Client: What is the starting design, and how does it sit on its target?

The target, a MarR family winged helix-turn-helix transcriptional regulator from Actinomycetes, is: MTQRTTADPPTGGGLPAPSPALLITMLGRRLSAEIEGDLVVHGLTLRHLSALGHLRRDPGRSYSELARRAGITVQSMQATLRQLEALGAVERRSPSGRGRTAELHLTDAGNRLLAAGQDTIAAADRRLLATLPDHDAATLGELLVRLVRAANVGAEA

The starting design, a 64-residue minibinder, is: SDDDDDSERNEERNIILGIAMDMLESQLEDLKDMMKSGDDPKDIKRMAKYLERMAEAIEDMKSQ

Consultant: Every structure and binding verdict here comes from modelling rather than measurement. The binder uses two helices. On the first, E11 forms a salt bridge with target R47 and hydrogen bonds with T73 and S76. Binder I15 and I19 rest against target L46 and S50, binder D22 pairs with target R57, and binder M23 lies on target Q118, I121 and A122. On the second helix, R53 and D60 pair with target E142 and R149, respectively, while binder M54 and M61 cover target V145 and V148. Each candidate is compared with the parent, the best design so far.

Client: Is a candidate with G18K, D22N and D60N a gain, a loss or neutral for binding?

Consultant: A large predicted loss, with no reliable bound structure. Binder D22 and D60 give up the charges that pair them with target R57 and R149, and K18 adds a positive charge near R57. That plausibly suits an arginine-rich surface poorly, but no single change can be blamed.

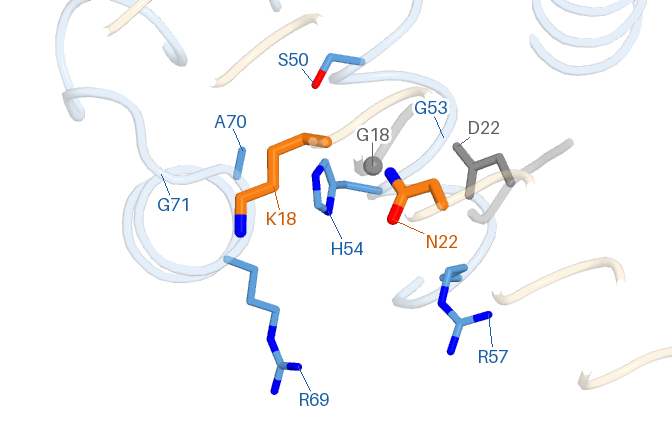
Binder changes D22N and G18K near target G53, H54 and R57, with old side chains in gray, new ones in orange and target residues in blue. Each close-up shows one of several predicted models, with close polar atoms joined by dashes; only those that persist from model to model count as bonds in the text.

Client: With E11W, I15M and M61Y, does it bind worse than the parent?

Consultant: Yes, it is predicted to bind far worse, and the model cannot place it with confidence. Tryptophan cannot reproduce E11's polar links to target R47, T73 and S76, and the other changes reshape side chains resting on target L46 and V148. Any of them could contribute.

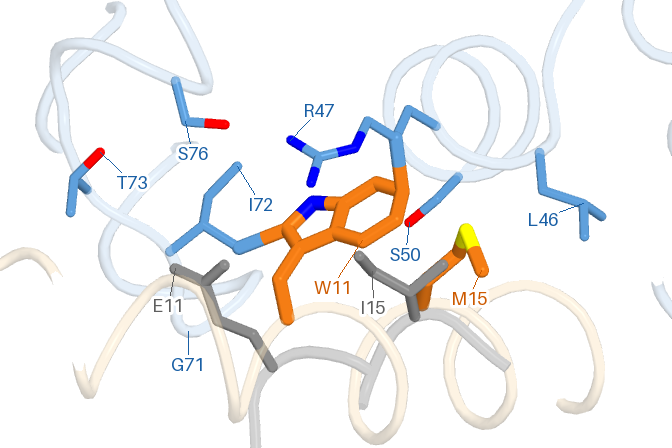
Binder changes E11W and I15M beside target L46, R47, S50, T73 and S76.

Client: Are R9L, E11I and M54R together an improvement?

Consultant: No, they are a big step backward in the prediction, again without a dependable pose. Binder R9 has no lasting contact to lose. Isoleucine at 11, however, has no side-chain hydrogen bonding, and R54 puts a charge where methionine covers the nonpolar target V145. Both are reasonable suspects.

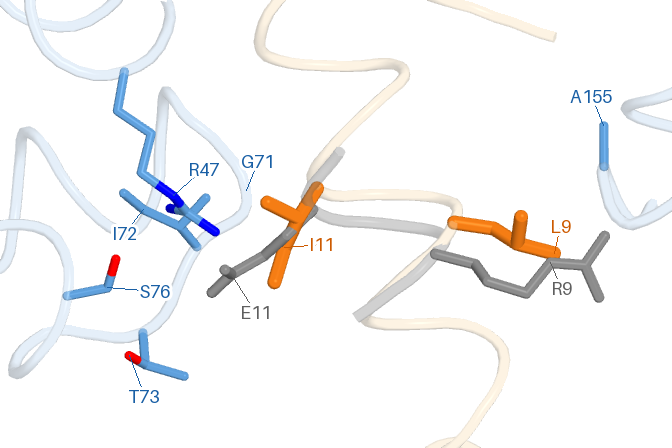
Binder changes E11I and R9L, with target R47, T73, S76 and A155.

Client: What does A57F do to binding strength?

Consultant: Predicted strength is essentially unaffected. Alanine on the binder's second helix only grazes target V145 and R149, whereas phenylalanine lies against both and V148. Contacts shift elsewhere too, with binder Y50 leaving target E142 and binder M54 leaving V145, so the ring may be trading one contact for another.

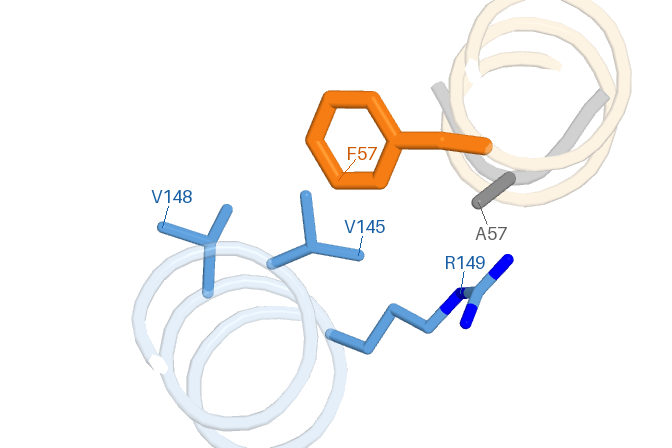
Binder change A57F beside target V145, V148 and R149.

Client: How would you label M21Q?

Consultant: Neutral, by prediction. Methionine at this first-helix position has no consistent partner. Glutamine reaches target R57, while binder Y50 slips off target E142, and the exchange brings no net benefit.

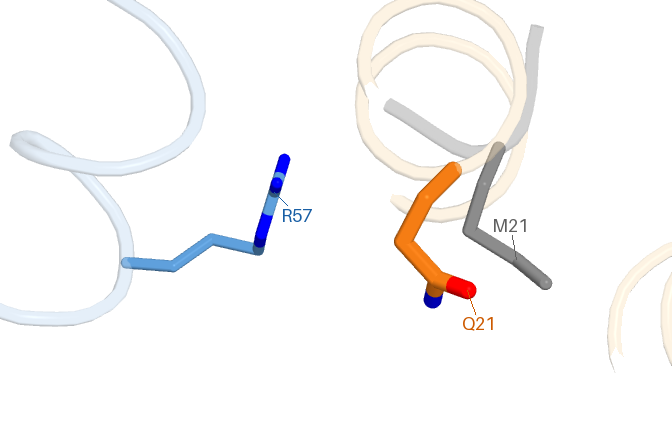
Binder change M21Q near target R57.

Client: Does E25D make it a worse binder?

Consultant: No, it is expected to bind about the same. Both acids only brush target R57, so shortening the side chain has little to disturb.

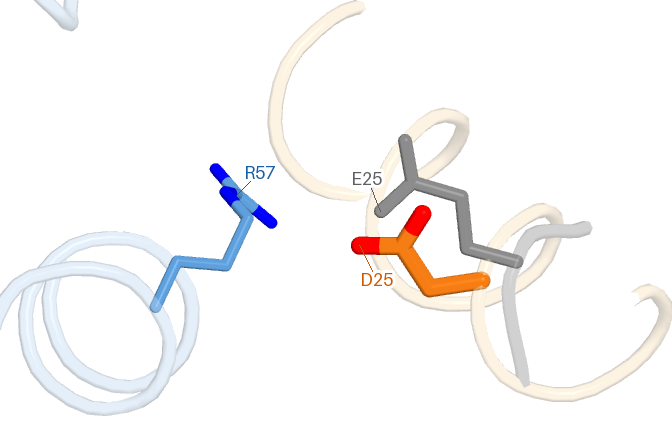
Binder change E25D near target R57.

Client: Does E11Y improve on the parent?

Consultant: No, the model makes it a step backward. Tyrosine lies against target R47, I72 and S76 and hydrogen bonds to R47, but it loses the salt bridge and the hydrogen bonds to T73 and S76. This polar site seems to suit a carboxylate better than a ring.

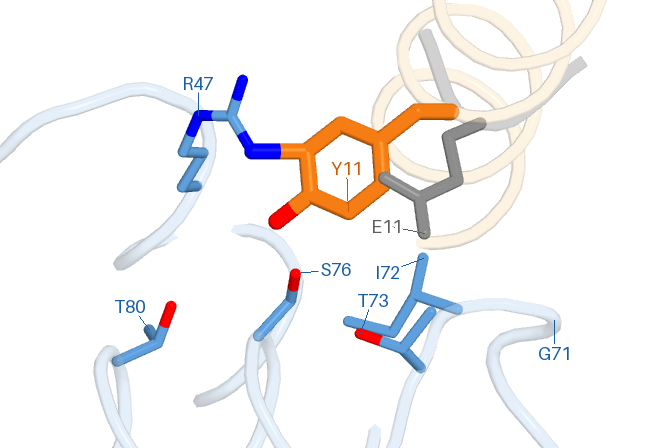
Binder change E11Y among target R47, I72, T73 and S76.

Client: What is the impact of S1N?

Consultant: Computed binding stays about level. This is the binder's N-terminal tip, where neither side chain holds on to the target. The starting design is still the parent.

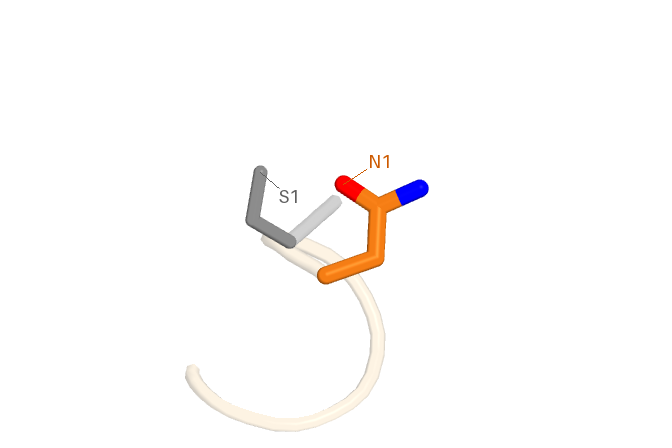
Binder change S1N, with no target residue close enough to be drawn.

Client: Gain, loss or neutral for M23R, R53Q and D60E?

Consultant: A predicted gain, and this candidate becomes the parent. Binder R23 keeps methionine's contact with target I121 and A122, gives up Q118, and adds a salt bridge to D125. Arginine suits such a border, with a hydrocarbon stem and a charged tip. Binder Q53 exchanges the salt bridge with target E142 for a hydrogen bond to R149. The longer E60 keeps its pairing with R149 and also hydrogen bonds to target N152. Binder I19 now reaches target I121 too. The credit belongs to the changes as a set.

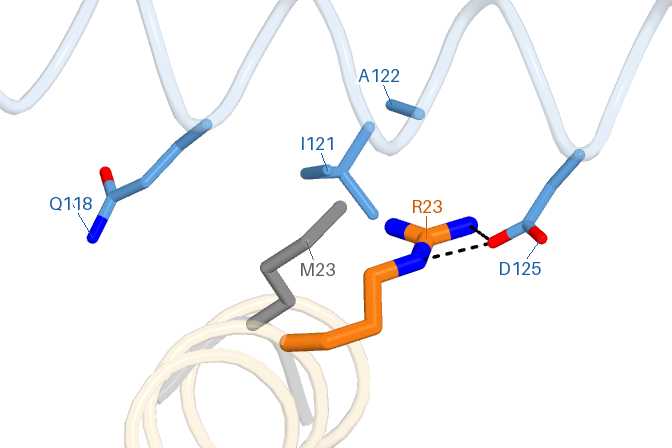
Binder change M23R beside target Q118, I121, A122 and D125.

Client: Is the binder worse after D22T?

Consultant: No, it is predicted to bind better, so T22 is carried forward. In the parent, D22 forms salt bridges with target R56 and R57 and touches Q118. Threonine keeps the Q118 contact and hydrogen bonds to R57, while binder E25 takes up a salt bridge with R57 and binder I15 gains target I72. A small uncharged side chain may fit better here, with a neighbour supplying the charge.

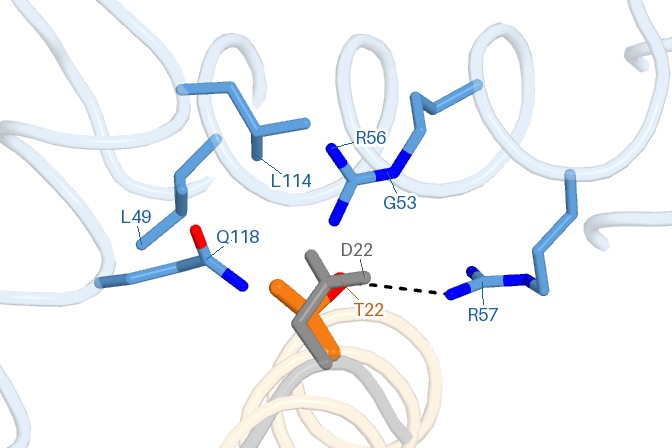
Binder change D22T among target G53, R56, R57 and Q118.

Client: Is E11D an improvement on this parent?

Consultant: No, it is modelled as on par. The shorter acid loses the salt bridge to target R47, but still touches I72 and hydrogen bonds to S76 and the T73 backbone, adding the T73 side chain. Since tyrosine loses those hydrogen bonds and fares worse, they may matter more than the salt bridge.

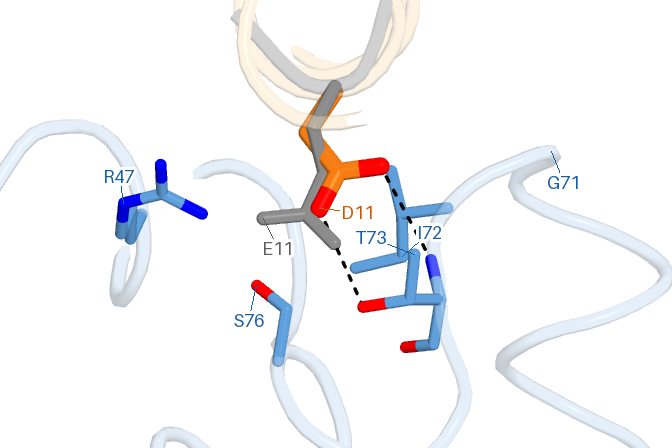
Binder change E11D among target R47, I72, T73 and S76.

Client: How does M21Q affect binding in the current parent?

Consultant: Predicted strength is unaffected. Methionine now rests on target R57 itself, and glutamine, of similar length, simply does the same.

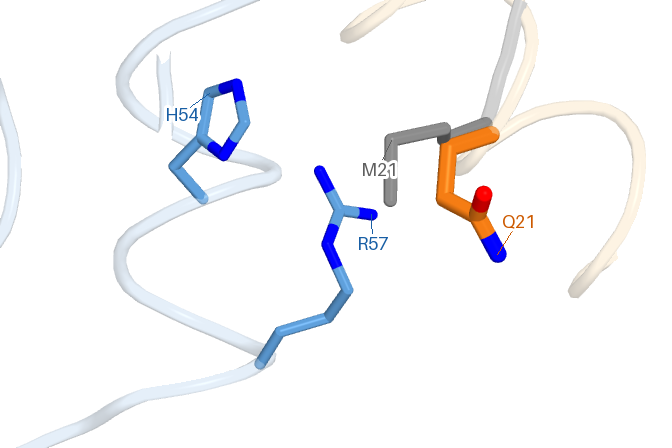
Binder change M21Q near target H54 and R57.

Client: What label do S7D, N10R and E11D earn together?

Consultant: Neutral, according to the model. Binder positions 7 and 10 start without regular partners; D7 now touches target T73, and R10 just skims G71. Binder D11 again drops target R47 while bonding to T73 and S76. The extra contact at the edge brings no clear advantage.

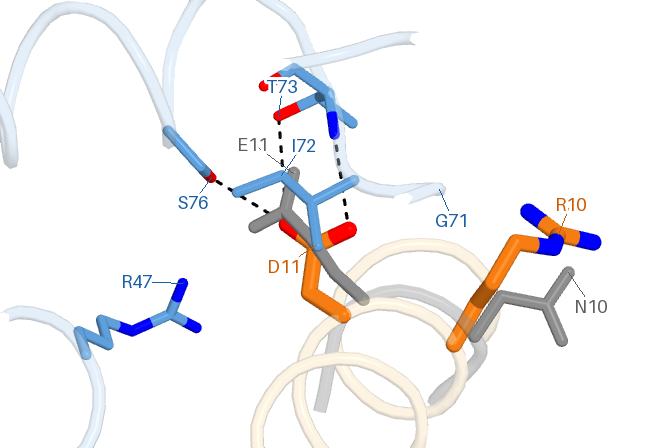
Binder changes E11D and N10R near target R47, G71, T73 and S76.

Client: Does I16M bind worse than the parent?

Consultant: No, about the same, as computed. Either side chain makes only glancing contact with target L46, so this first-helix position appears peripheral.

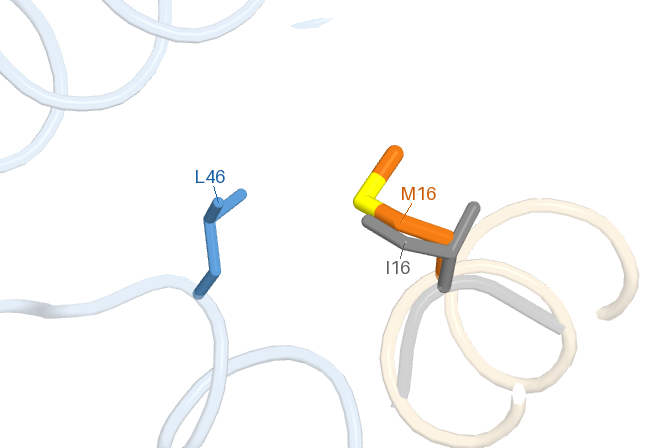
Binder change I16M near target L46.

Client: Is R46M, on the binder's second helix, an improvement?

Consultant: No, it is a predicted step backward. In the parent, this arginine hydrogen bonds to target H135 and T139, lies on A138 and forms a salt bridge with E142. Methionine keeps none of that. Farther along, binder Y50 loses target V145 and binder E60 loses its hydrogen bond to target N152, which suggests the arginine helps seat the whole helix.

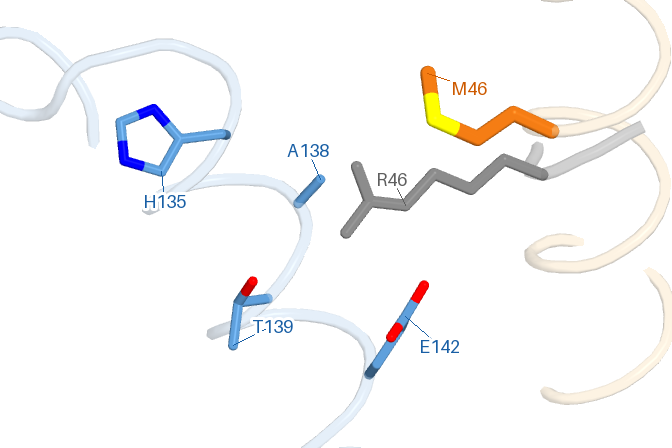
Binder change R46M beside target H135, A138, T139 and E142.

Client: What happens to binding strength with N14W, I15Y and S63H?

Consultant: It is expected to stay about the same. Binder N14 hydrogen bonds to the target G71 backbone, whereas W14 lies against target A51, H54, A70 and M77, and binder N10 takes over at G71. Binder Y15 keeps target R47 and S50 and trades L46 and I72 for a hydrogen bond to T80. Position 63 stays clear of the target, and binder E11 loses its bond to the target T73 backbone. The rings are accommodated, apparently with gains and losses in balance.

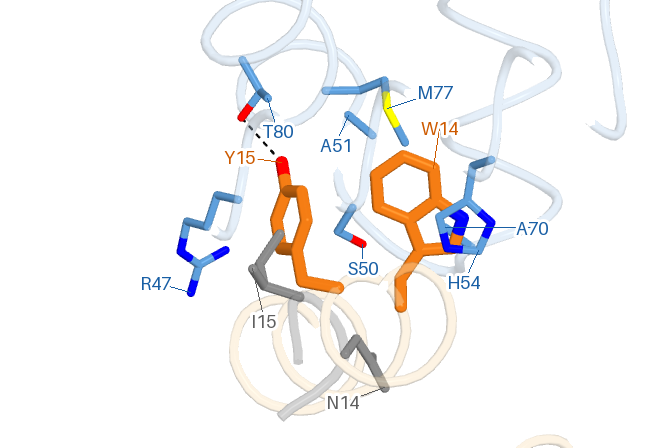
Binder changes N14W and I15Y among target R47, S50, H54, M77 and T80.

Client: How do you label E11K, Y50E and E60D?

Consultant: A large predicted loss. Binder K11 brings a positive charge toward target R47 and hardly engages it, T73 or S76. Binder E50 abandons tyrosine's contact with target G141 and V145. Binder D60 still pairs with target R149 but no longer reaches N152. Both helices lose contacts, and the individual costs cannot be separated.

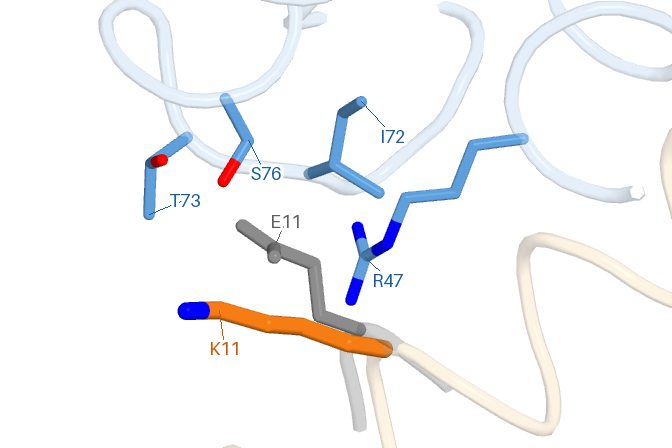
Binder change E11K near target R47, I72, T73 and S76.

Client: Is it a worse binder with I19M?

Consultant: Yes, it is predicted to bind worse. Isoleucine sits among target L46, L49, S50 and I121, while methionine keeps only L46 and I121. Both are hydrophobic, so the likely difference is shape, with the branched side chain filling the site more fully.

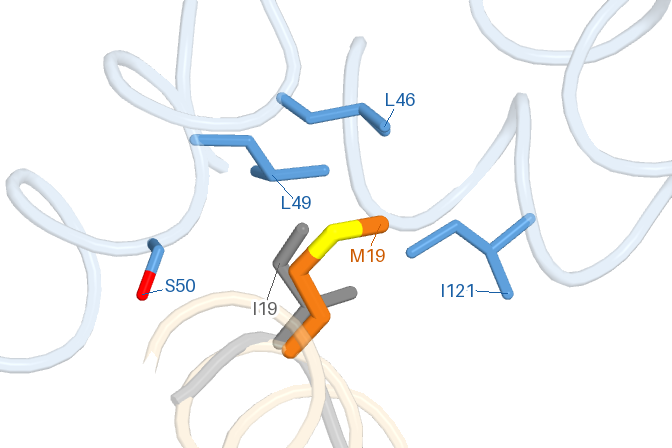
Binder change I19M among target L46, L49, S50 and I121.

Client: Do I16L, I19N and M61F improve on the parent?

Consultant: No, the prediction is a step backward. Binder N19 hydrogen bonds to the backbone of target L46 and S50 and touches L49, but loses I121. Binder L16 drifts from target L46, and F61 rests on target N152 as methionine does. A polar group in the largely hydrophobic site at 19 is a plausible cause, though it is not isolated here.

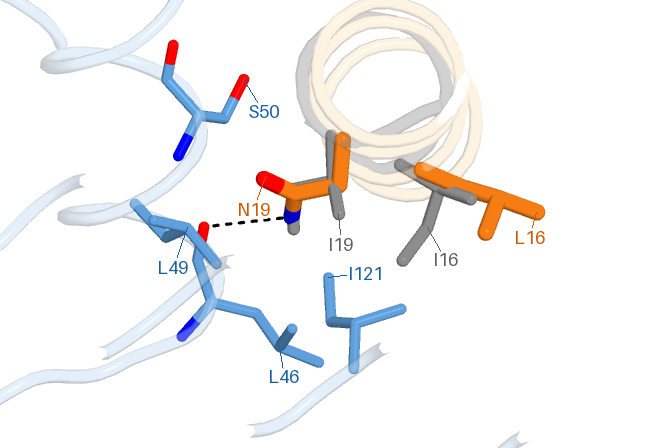
Binder changes I19N and I16L near target L46, L49, S50 and I121.

Client: Which design comes out best overall?

Consultant: The one carrying D22T, M23R, R53Q and D60E. It is predicted to bind far better than the start, with a confidently modelled interface.

Its sequence is: SDDDDDSERNEERNIILGIAMTRLESQLEDLKDMMKSGDDPKDIKRMAKYLEQMAEAIEEMKSQ

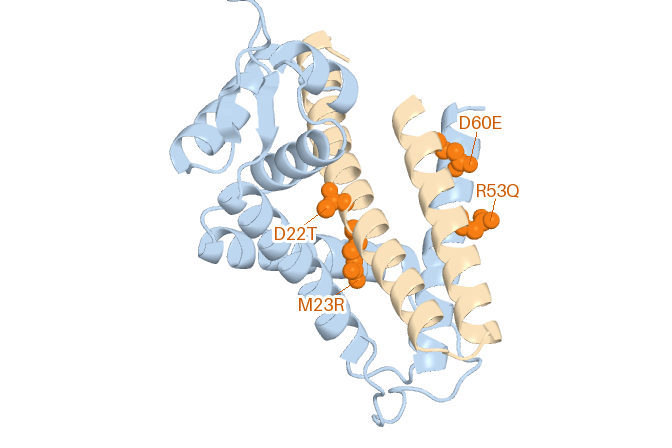
The whole final complex, with the target in pale blue, the binder in pale orange and side chains that differ from the start as orange spheres.

Client: So what does this target want from a binder?

Consultant: On the first helix, the predictions favor an acid at 11, long or short, that hydrogen bonds with target T73 and S76, and a branched hydrophobic isoleucine at 19 against target L46, L49 and I121. They prefer threonine to aspartate at 22, with binder E25 pairing with target R57.

On the second helix, they favor arginine at 46 against target H135, T139 and E142. Binder Y50 and M54 cover target V145, and candidates that put a charge at either fare badly, though always alongside other changes. Binder R23, Q53 and E60 are favored as a group, reaching target D125, R149 and N152.

The models argue against tyrosine at 11 and methionine at 19 or 46, and less directly against other nonacidic residues at 11 or a polar one at 19. The substitutions at binder positions 1, 16 and 21 make little difference on their own, and added aromatic bulk at 57, or at 14 and 15 together, brings no predicted gain.